# Editing an antibody against a dihydrodipicolinate synthase family protein

A phenylalanine on one helix of the target, a dihydrodipicolinate synthase family protein, met both chains of the starting antibody Fv. Around it, helices, loops and strands offered a mixture of nonpolar surface, charged side chains and backbone hydrogen-bond partners.

Target sequence: MSAVRAGISGIMLPTVFPSLDHALPVLWDHVRRRPVRAAHRDFIRLCIGPGGGDGVAECLSRGGRWSVTLYIGDMTDWTAHPITITTRHAP

Starting antibody: VH: QVQLQQSGPRLVRPSQTLSLTCAISGDSVSKDGVLWSWIRQSPSRGLEWLGRTIYQSVFLNDYAVSVKSRITVNPDTSRNQFTLQLNSVTPEDTALYYCARFAIFPPPGPKDYWGQGTLVTVSS VL: QSALTQPASVSGSPGQSITISCTGTSSGLSNLYLISWYQQHPDKAPKVLLYDVSERASGVSSRFSGSKSGNTASLTISGLQAEDQADYHCSSLGSAYRYVFGGGTKLTVL

All structures and binding effects described here were computed, not measured. Antibody residues carry H: (heavy) or L: (light), while target residues, such as that Phe43, have no prefix. Numbering runs sequentially along each chain.

## Trial 1: H:P107R and L:E55L

H:Pro107 in CDR-H3 rested against Tyr71, while L:Glu55 in CDR-L2 had no lasting contact. Changing them to arginine and leucine ranked worse than the start. L:Leu55 reached Met75, but H:Arg107 only brushed Tyr71 and Met75. The new contact may not have repaid the loss of a rigid, well-seated ring.

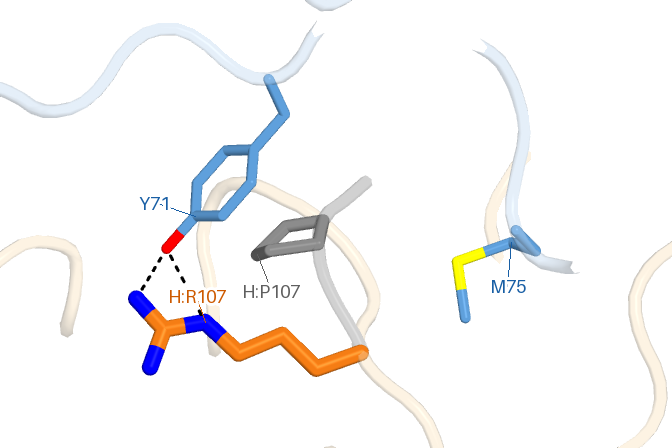
H:P107R beside Tyr71 and Met75, with the old side chain gray, the new one orange and target residues blue. In every panel, a dashed line is a polar contact in that particular model; some don't hold up in repeat predictions, and the text doesn't count them.

## Trial 2: H:Q56L and H:S57M

In CDR-H2, H:Gln56 lay loosely near Trp66 and its surroundings, and H:Ser57 hydrogen-bonded to the Ser67 backbone. With leucine and methionine there, computed binding fell far below that of the starting design. No reliable pose emerged, so the cause is uncertain, although methionine cannot reproduce a hydroxyl's hydrogen bonding.

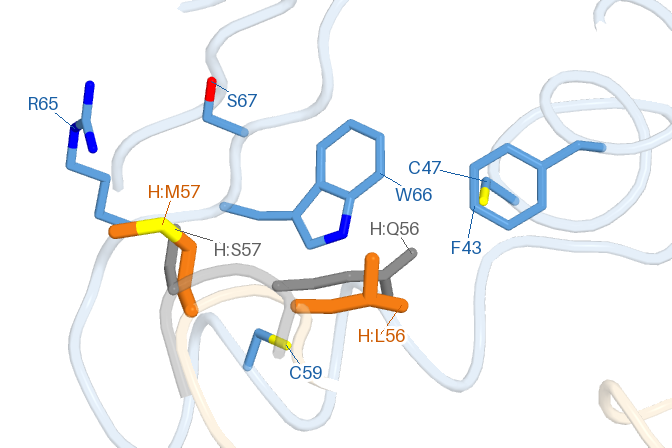
H:Q56L and H:S57M with target Phe43, Cys47, Cys59, Arg65, Trp66 and Ser67.

## Trial 3: H:G33Q and L:G28D

Neither H:Gly33 in CDR-H1 nor L:Gly28 in CDR-L1 consistently touched the target. The variant with glutamine and aspartate was predicted to bind better and became the current lead.

H:Gln33 lay against Phe43 and Val68 and hydrogen-bonded to His40 and the Thr69 backbone, while H:Gln56 gained contact with Val68. L:Asp28 found no partner. Glutamine, long enough to bridge helix and strand, is the likelier contributor, but the edits were not tested separately.

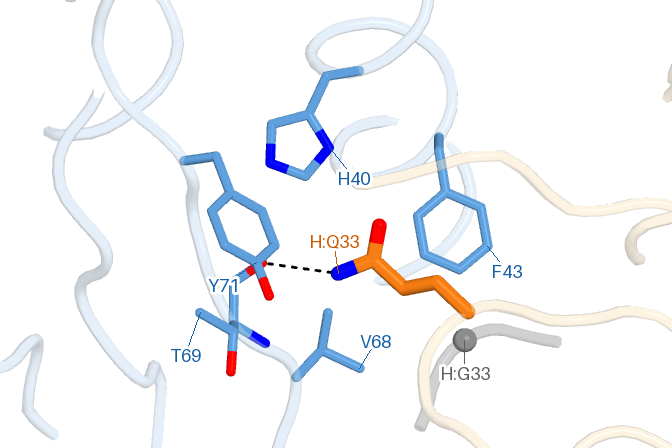
H:G33Q among target His40, Phe43, Val68, Thr69 and Tyr71.

## Trial 4: L:Y33I

L:Tyr33 in CDR-L1 leaned on Asp42 and hydrogen-bonded to Arg45. Isoleucine in its place was predicted to stabilize the complex and was carried forward. It kept the Asp42 contact but lost the hydrogen bond, so the contacts do not explain the gain. A compact side chain may simply fit this helix more easily.

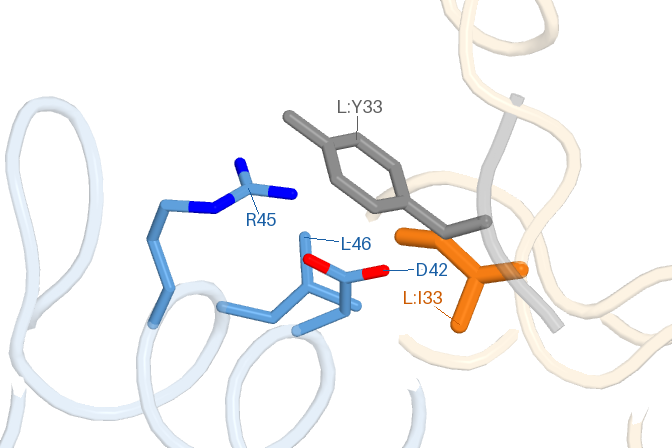
L:Y33I beside target Asp42, Arg45 and Leu46.

## Trial 5: H:S57V, H:F59Y and H:L60H

In the current lead, H:Ser57 touched Arg65 and bonded to the Ser67 backbone, the H:Phe59 backbone bonded to Arg62, and H:Leu60 covered Gly55, Glu58 and Cys59. Substituting valine, tyrosine and histidine ranked far worse. The variant could not be placed with confidence. Removing a hydroxyl at the strand while adding polarity against the helix may have unsettled CDR-H2.

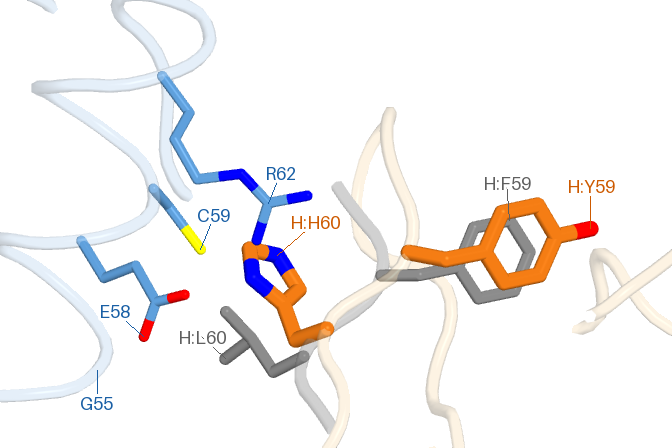
H:L60H and H:F59Y, laid onto the earlier pose, with target Gly55, Glu58, Cys59 and Arg62.

## Trial 6: H:D32T, H:F59V and H:L60Y

H:Asp32 in CDR-H1 hydrogen-bonded to Thr69, while H:Phe59 and H:Leu60 held the helix bearing Cys59 and Arg62. The threonine, valine and tyrosine variant came out behind in the prediction.

The pose shifted, leaving H:Thr32 and H:Val59 without steady partners. H:Tyr60 instead met Phe43 and Cys47 and bonded to Trp66, which lost its hydrogen bond with H:Gln56. The new contacts apparently did not make up for the old arrangement.

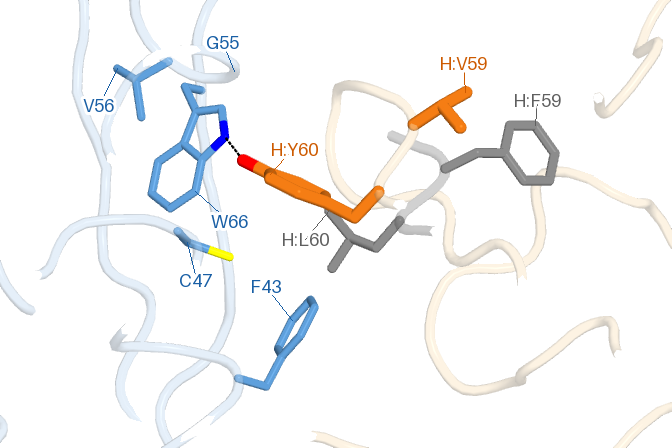
H:L60Y and H:F59V near target Phe43, Cys47, Gly55, Val56 and Trp66, with the old binder laid onto the new pose.

## Trial 7: H:F105P

H:Phe105 in CDR-H3 only grazed His40 in the current lead. Replacing it with proline lowered computed binding. Proline made similarly faint contact with Arg37 and His40, which leaves the loss unexplained, though its constrained backbone might not suit this loop.

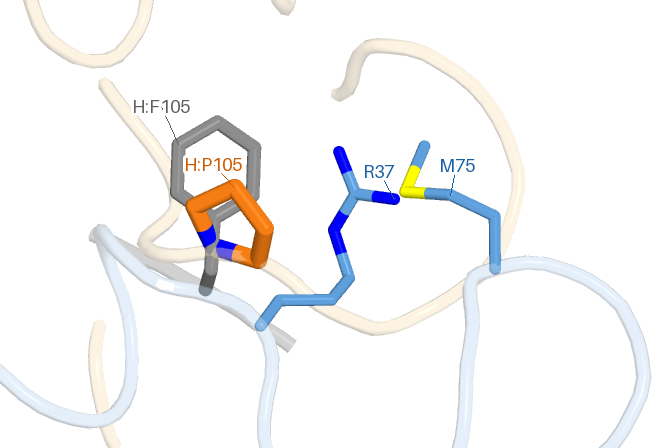
H:F105P with target Arg37 and Met75.

## Trial 8: H:D32Y and H:P108E

Tyrosine replaced H:Asp32, the partner of Thr69, and glutamate replaced H:Pro108, which rested on Met75 from CDR-H3. The pair was predicted to destabilize the complex. In a shifted pose, H:Tyr32 merely skimmed Arg65, H:Glu108 had no stable contact, and H:Gln33 let go of Phe43 and the Thr69 backbone. Either bulk beside the strand or charge beside methionine could have been responsible.

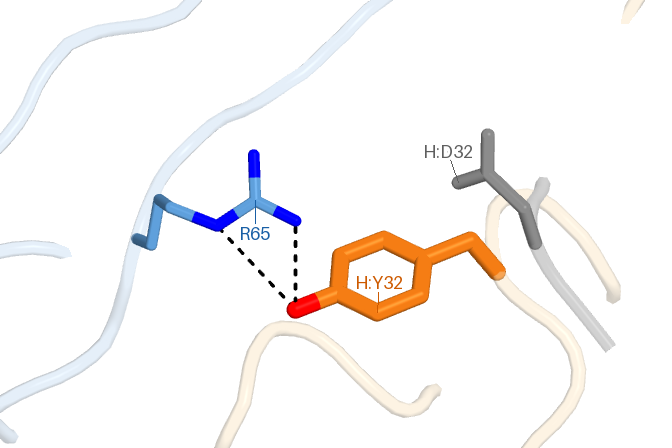
H:D32Y near target Arg65, with the old binder laid onto the new pose.

## Trial 9: H:D32Y, H:S57F and L:I33R

Aromatic rings replaced H:Asp32 and H:Ser57, which bonded to the strand at Thr69 and Ser67, and arginine replaced L:Ile33 beside Asp42. This variant was predicted to bind far worse.

The antibody moved, and H:Tyr32 bonded to Ser67 and met Pro82. H:Phe57 and L:Arg33 made only glancing contacts, while H:Gln33 and H:Gln56 lost their bonds to Thr69 and Trp66. The rings probably could not fit where short polar groups had approached the strand.

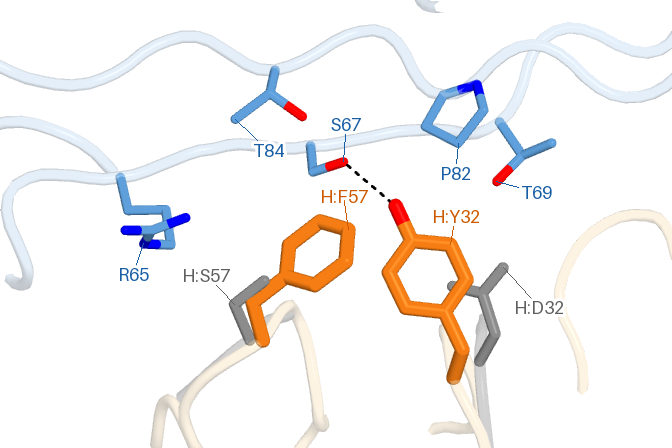
H:D32Y and H:S57F near target Arg65, Ser67, Thr69, Pro82 and Thr84, with the old binder laid onto the new pose.

## Trial 10: H:D32H

Here H:Asp32, bonded to Thr69, was changed alone, to histidine. Computed binding dropped steeply. H:His32 lost the bond and only brushed Ser67, suggesting that a larger polar ring cannot stand in for the short carboxylate.

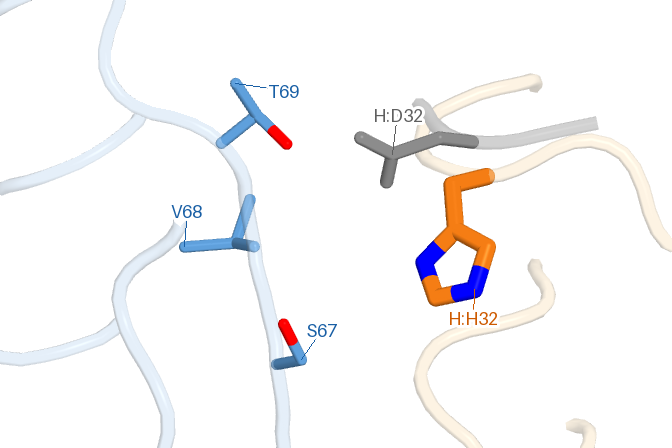
H:D32H beside target Ser67, Val68 and Thr69.

## Trial 11: H:P108V and L:D52E

H:Pro108 lay against Met75, and L:Asp52 in CDR-L2 formed a salt bridge with Arg37. With valine and glutamate the design ranked about the same, and the current lead stayed. L:Glu52 preserved the bridge and added contact with Ala39, whereas H:Val108 only grazed Met75 and Trp78. Both edits may have been tolerated, or their effects may have cancelled.

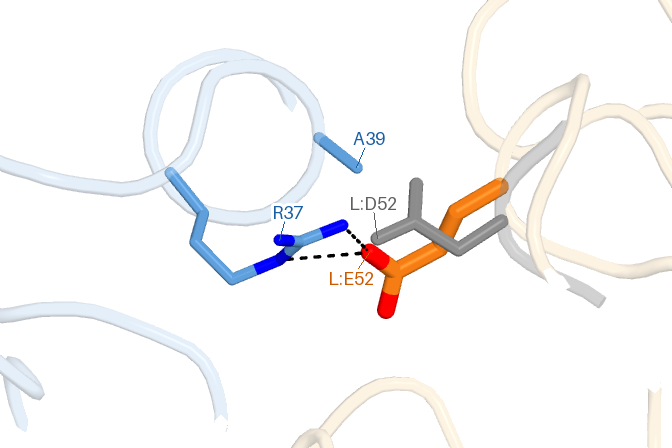
L:D52E with target Arg37 and Ala39.

## Trial 12: L:V53D, L:A96P and L:Y97V

L:Val53 in CDR-L2 and L:Ala96 in CDR-L3 had no steady partners, while L:Tyr97 spanned Phe43, Leu46 and Cys47. Aspartate, proline and valine together came out ahead in the prediction, and all three entered the current lead.

L:Val97 kept only Phe43, and the other two still did not engage the target. Elsewhere, H:Phe105 gained Trp78 and L:Asp52 gained Ala39. A smaller side chain or stiffer loop may have let neighboring loops settle, but no single edit can be credited.

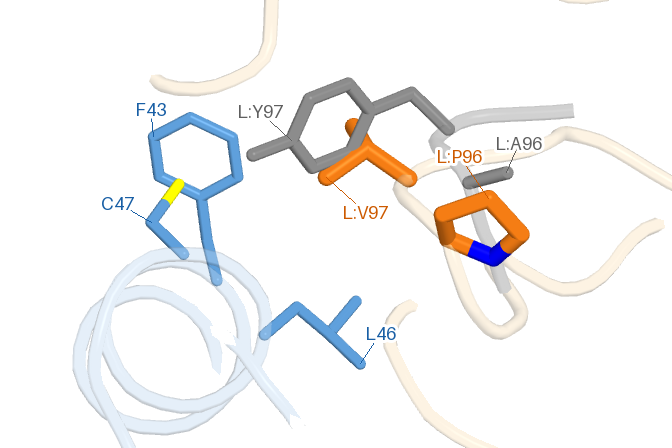
L:Y97V and L:A96P near target Phe43, Leu46 and Cys47.

## Trial 13: H:L60H

H:Leu60 still covered Gly55, Glu58 and Cys59. Histidine there ranked worse than the current lead. It retained only Cys59, and although H:Ser57 gained a bond to Ser67, H:Gln56 lost Val68 and H:Val58 lost Arg62. Branched, nonpolar leucine probably matches this helix surface better than a flat, polar ring.

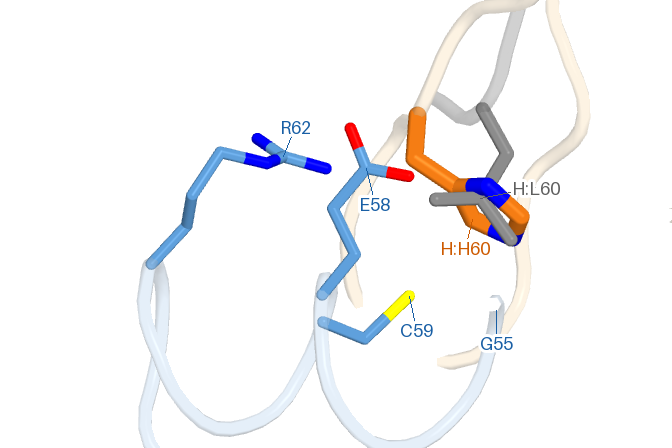
H:L60H with target Gly55, Glu58, Cys59 and Arg62.

## Trial 14: H:D32G

Glycine removed the side chain of H:Asp32, the hydrogen-bond partner of Thr69. The edit was predicted to destabilize the complex severely. H:Gly32 made no lasting contact, and CDR-H2 lost interactions with Ser67, Cys59 and Gly55. Since both glycine and histidine fared badly, crowding alone seems insufficient as an explanation: aspartate probably helps position the heavy chain.

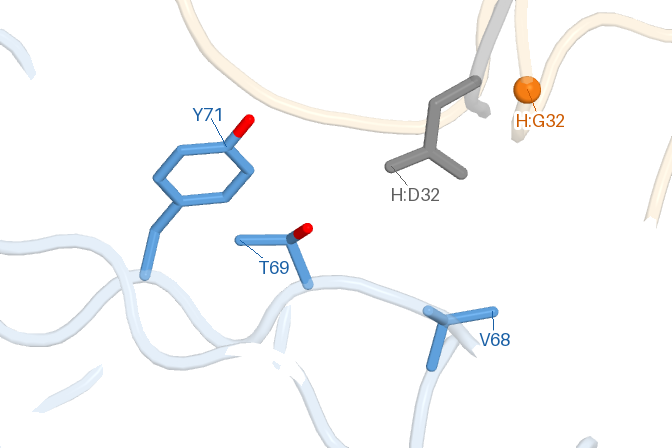
H:D32G beside target Val68, Thr69 and Tyr71.

## Trial 15: H:F105P and H:P108F

H:Phe105 now nestled against Tyr71 and Trp78, while H:Pro108 no longer had a steady partner. Swapping the two residue types sent computed binding down. H:Phe108 picked up Trp78 and H:Pro107 met Tyr71, but H:Pro105 only skimmed His40, and the bond from H:Asp32 to Thr69 disappeared. Moving the ring may have reshaped CDR-H3 at a cost to its neighbor.

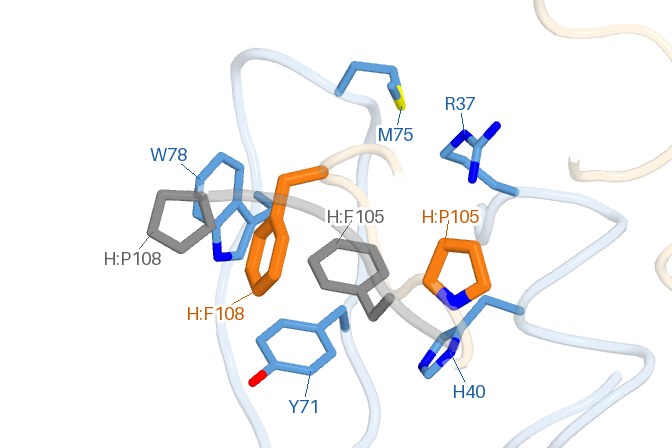
H:F105P and H:P108F among target Arg37, His40, Tyr71, Met75 and Trp78.

## The combined edits: H:G33Q, L:G28D, L:Y33I, L:V53D, L:A96P and L:Y97V

The design from trial 12 was the best overall. It ranked far better than the start, and its interface was predicted with confidence.

Final antibody: VH: QVQLQQSGPRLVRPSQTLSLTCAISGDSVSKDQVLWSWIRQSPSRGLEWLGRTIYQSVFLNDYAVSVKSRITVNPDTSRNQFTLQLNSVTPEDTALYYCARFAIFPPPGPKDYWGQGTLVTVSS VL: QSALTQPASVSGSPGQSITISCTGTSSDLSNLILISWYQQHPDKAPKVLLYDDSERASGVSSRFSGSKSGNTASLTISGLQAEDQADYHCSSLGSPVRYVFGGGTKLTVL

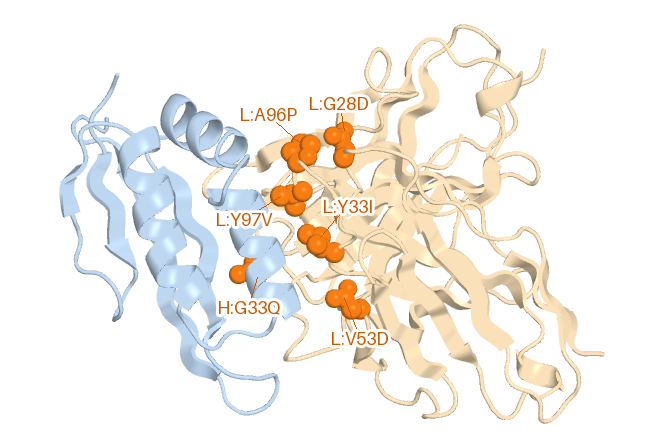
The whole final complex, with the target pale blue, the binder pale orange and side chains that differ from the start as orange spheres.

The predictions favor polar side chains along the target strand from Arg65 to Thr69. H:Asp32 had the clearest support, with H:Gln33, H:Gln56 and H:Ser57 supplying further hydrogen bonds.

On the helices they favor aliphatic groups: H:Val58 and H:Leu60 around Cys59, H:Ile104 and L:Val97 on Phe43, and L:Ile33 against Asp42 and Leu46. An aromatic H:Phe105 beside Tyr71 and Trp78 and an acidic residue at L:52 facing Arg37 round out the modelled interface.

They disfavor replacing H:Asp32, putting proline at H:105 or placing a polar ring at H:60. Hydrophobic replacements for H:Ser57 also ranked poorly, though always alongside other edits. New contacts generally did not pay in the predictions when existing hydrogen bonds to the strand were lost.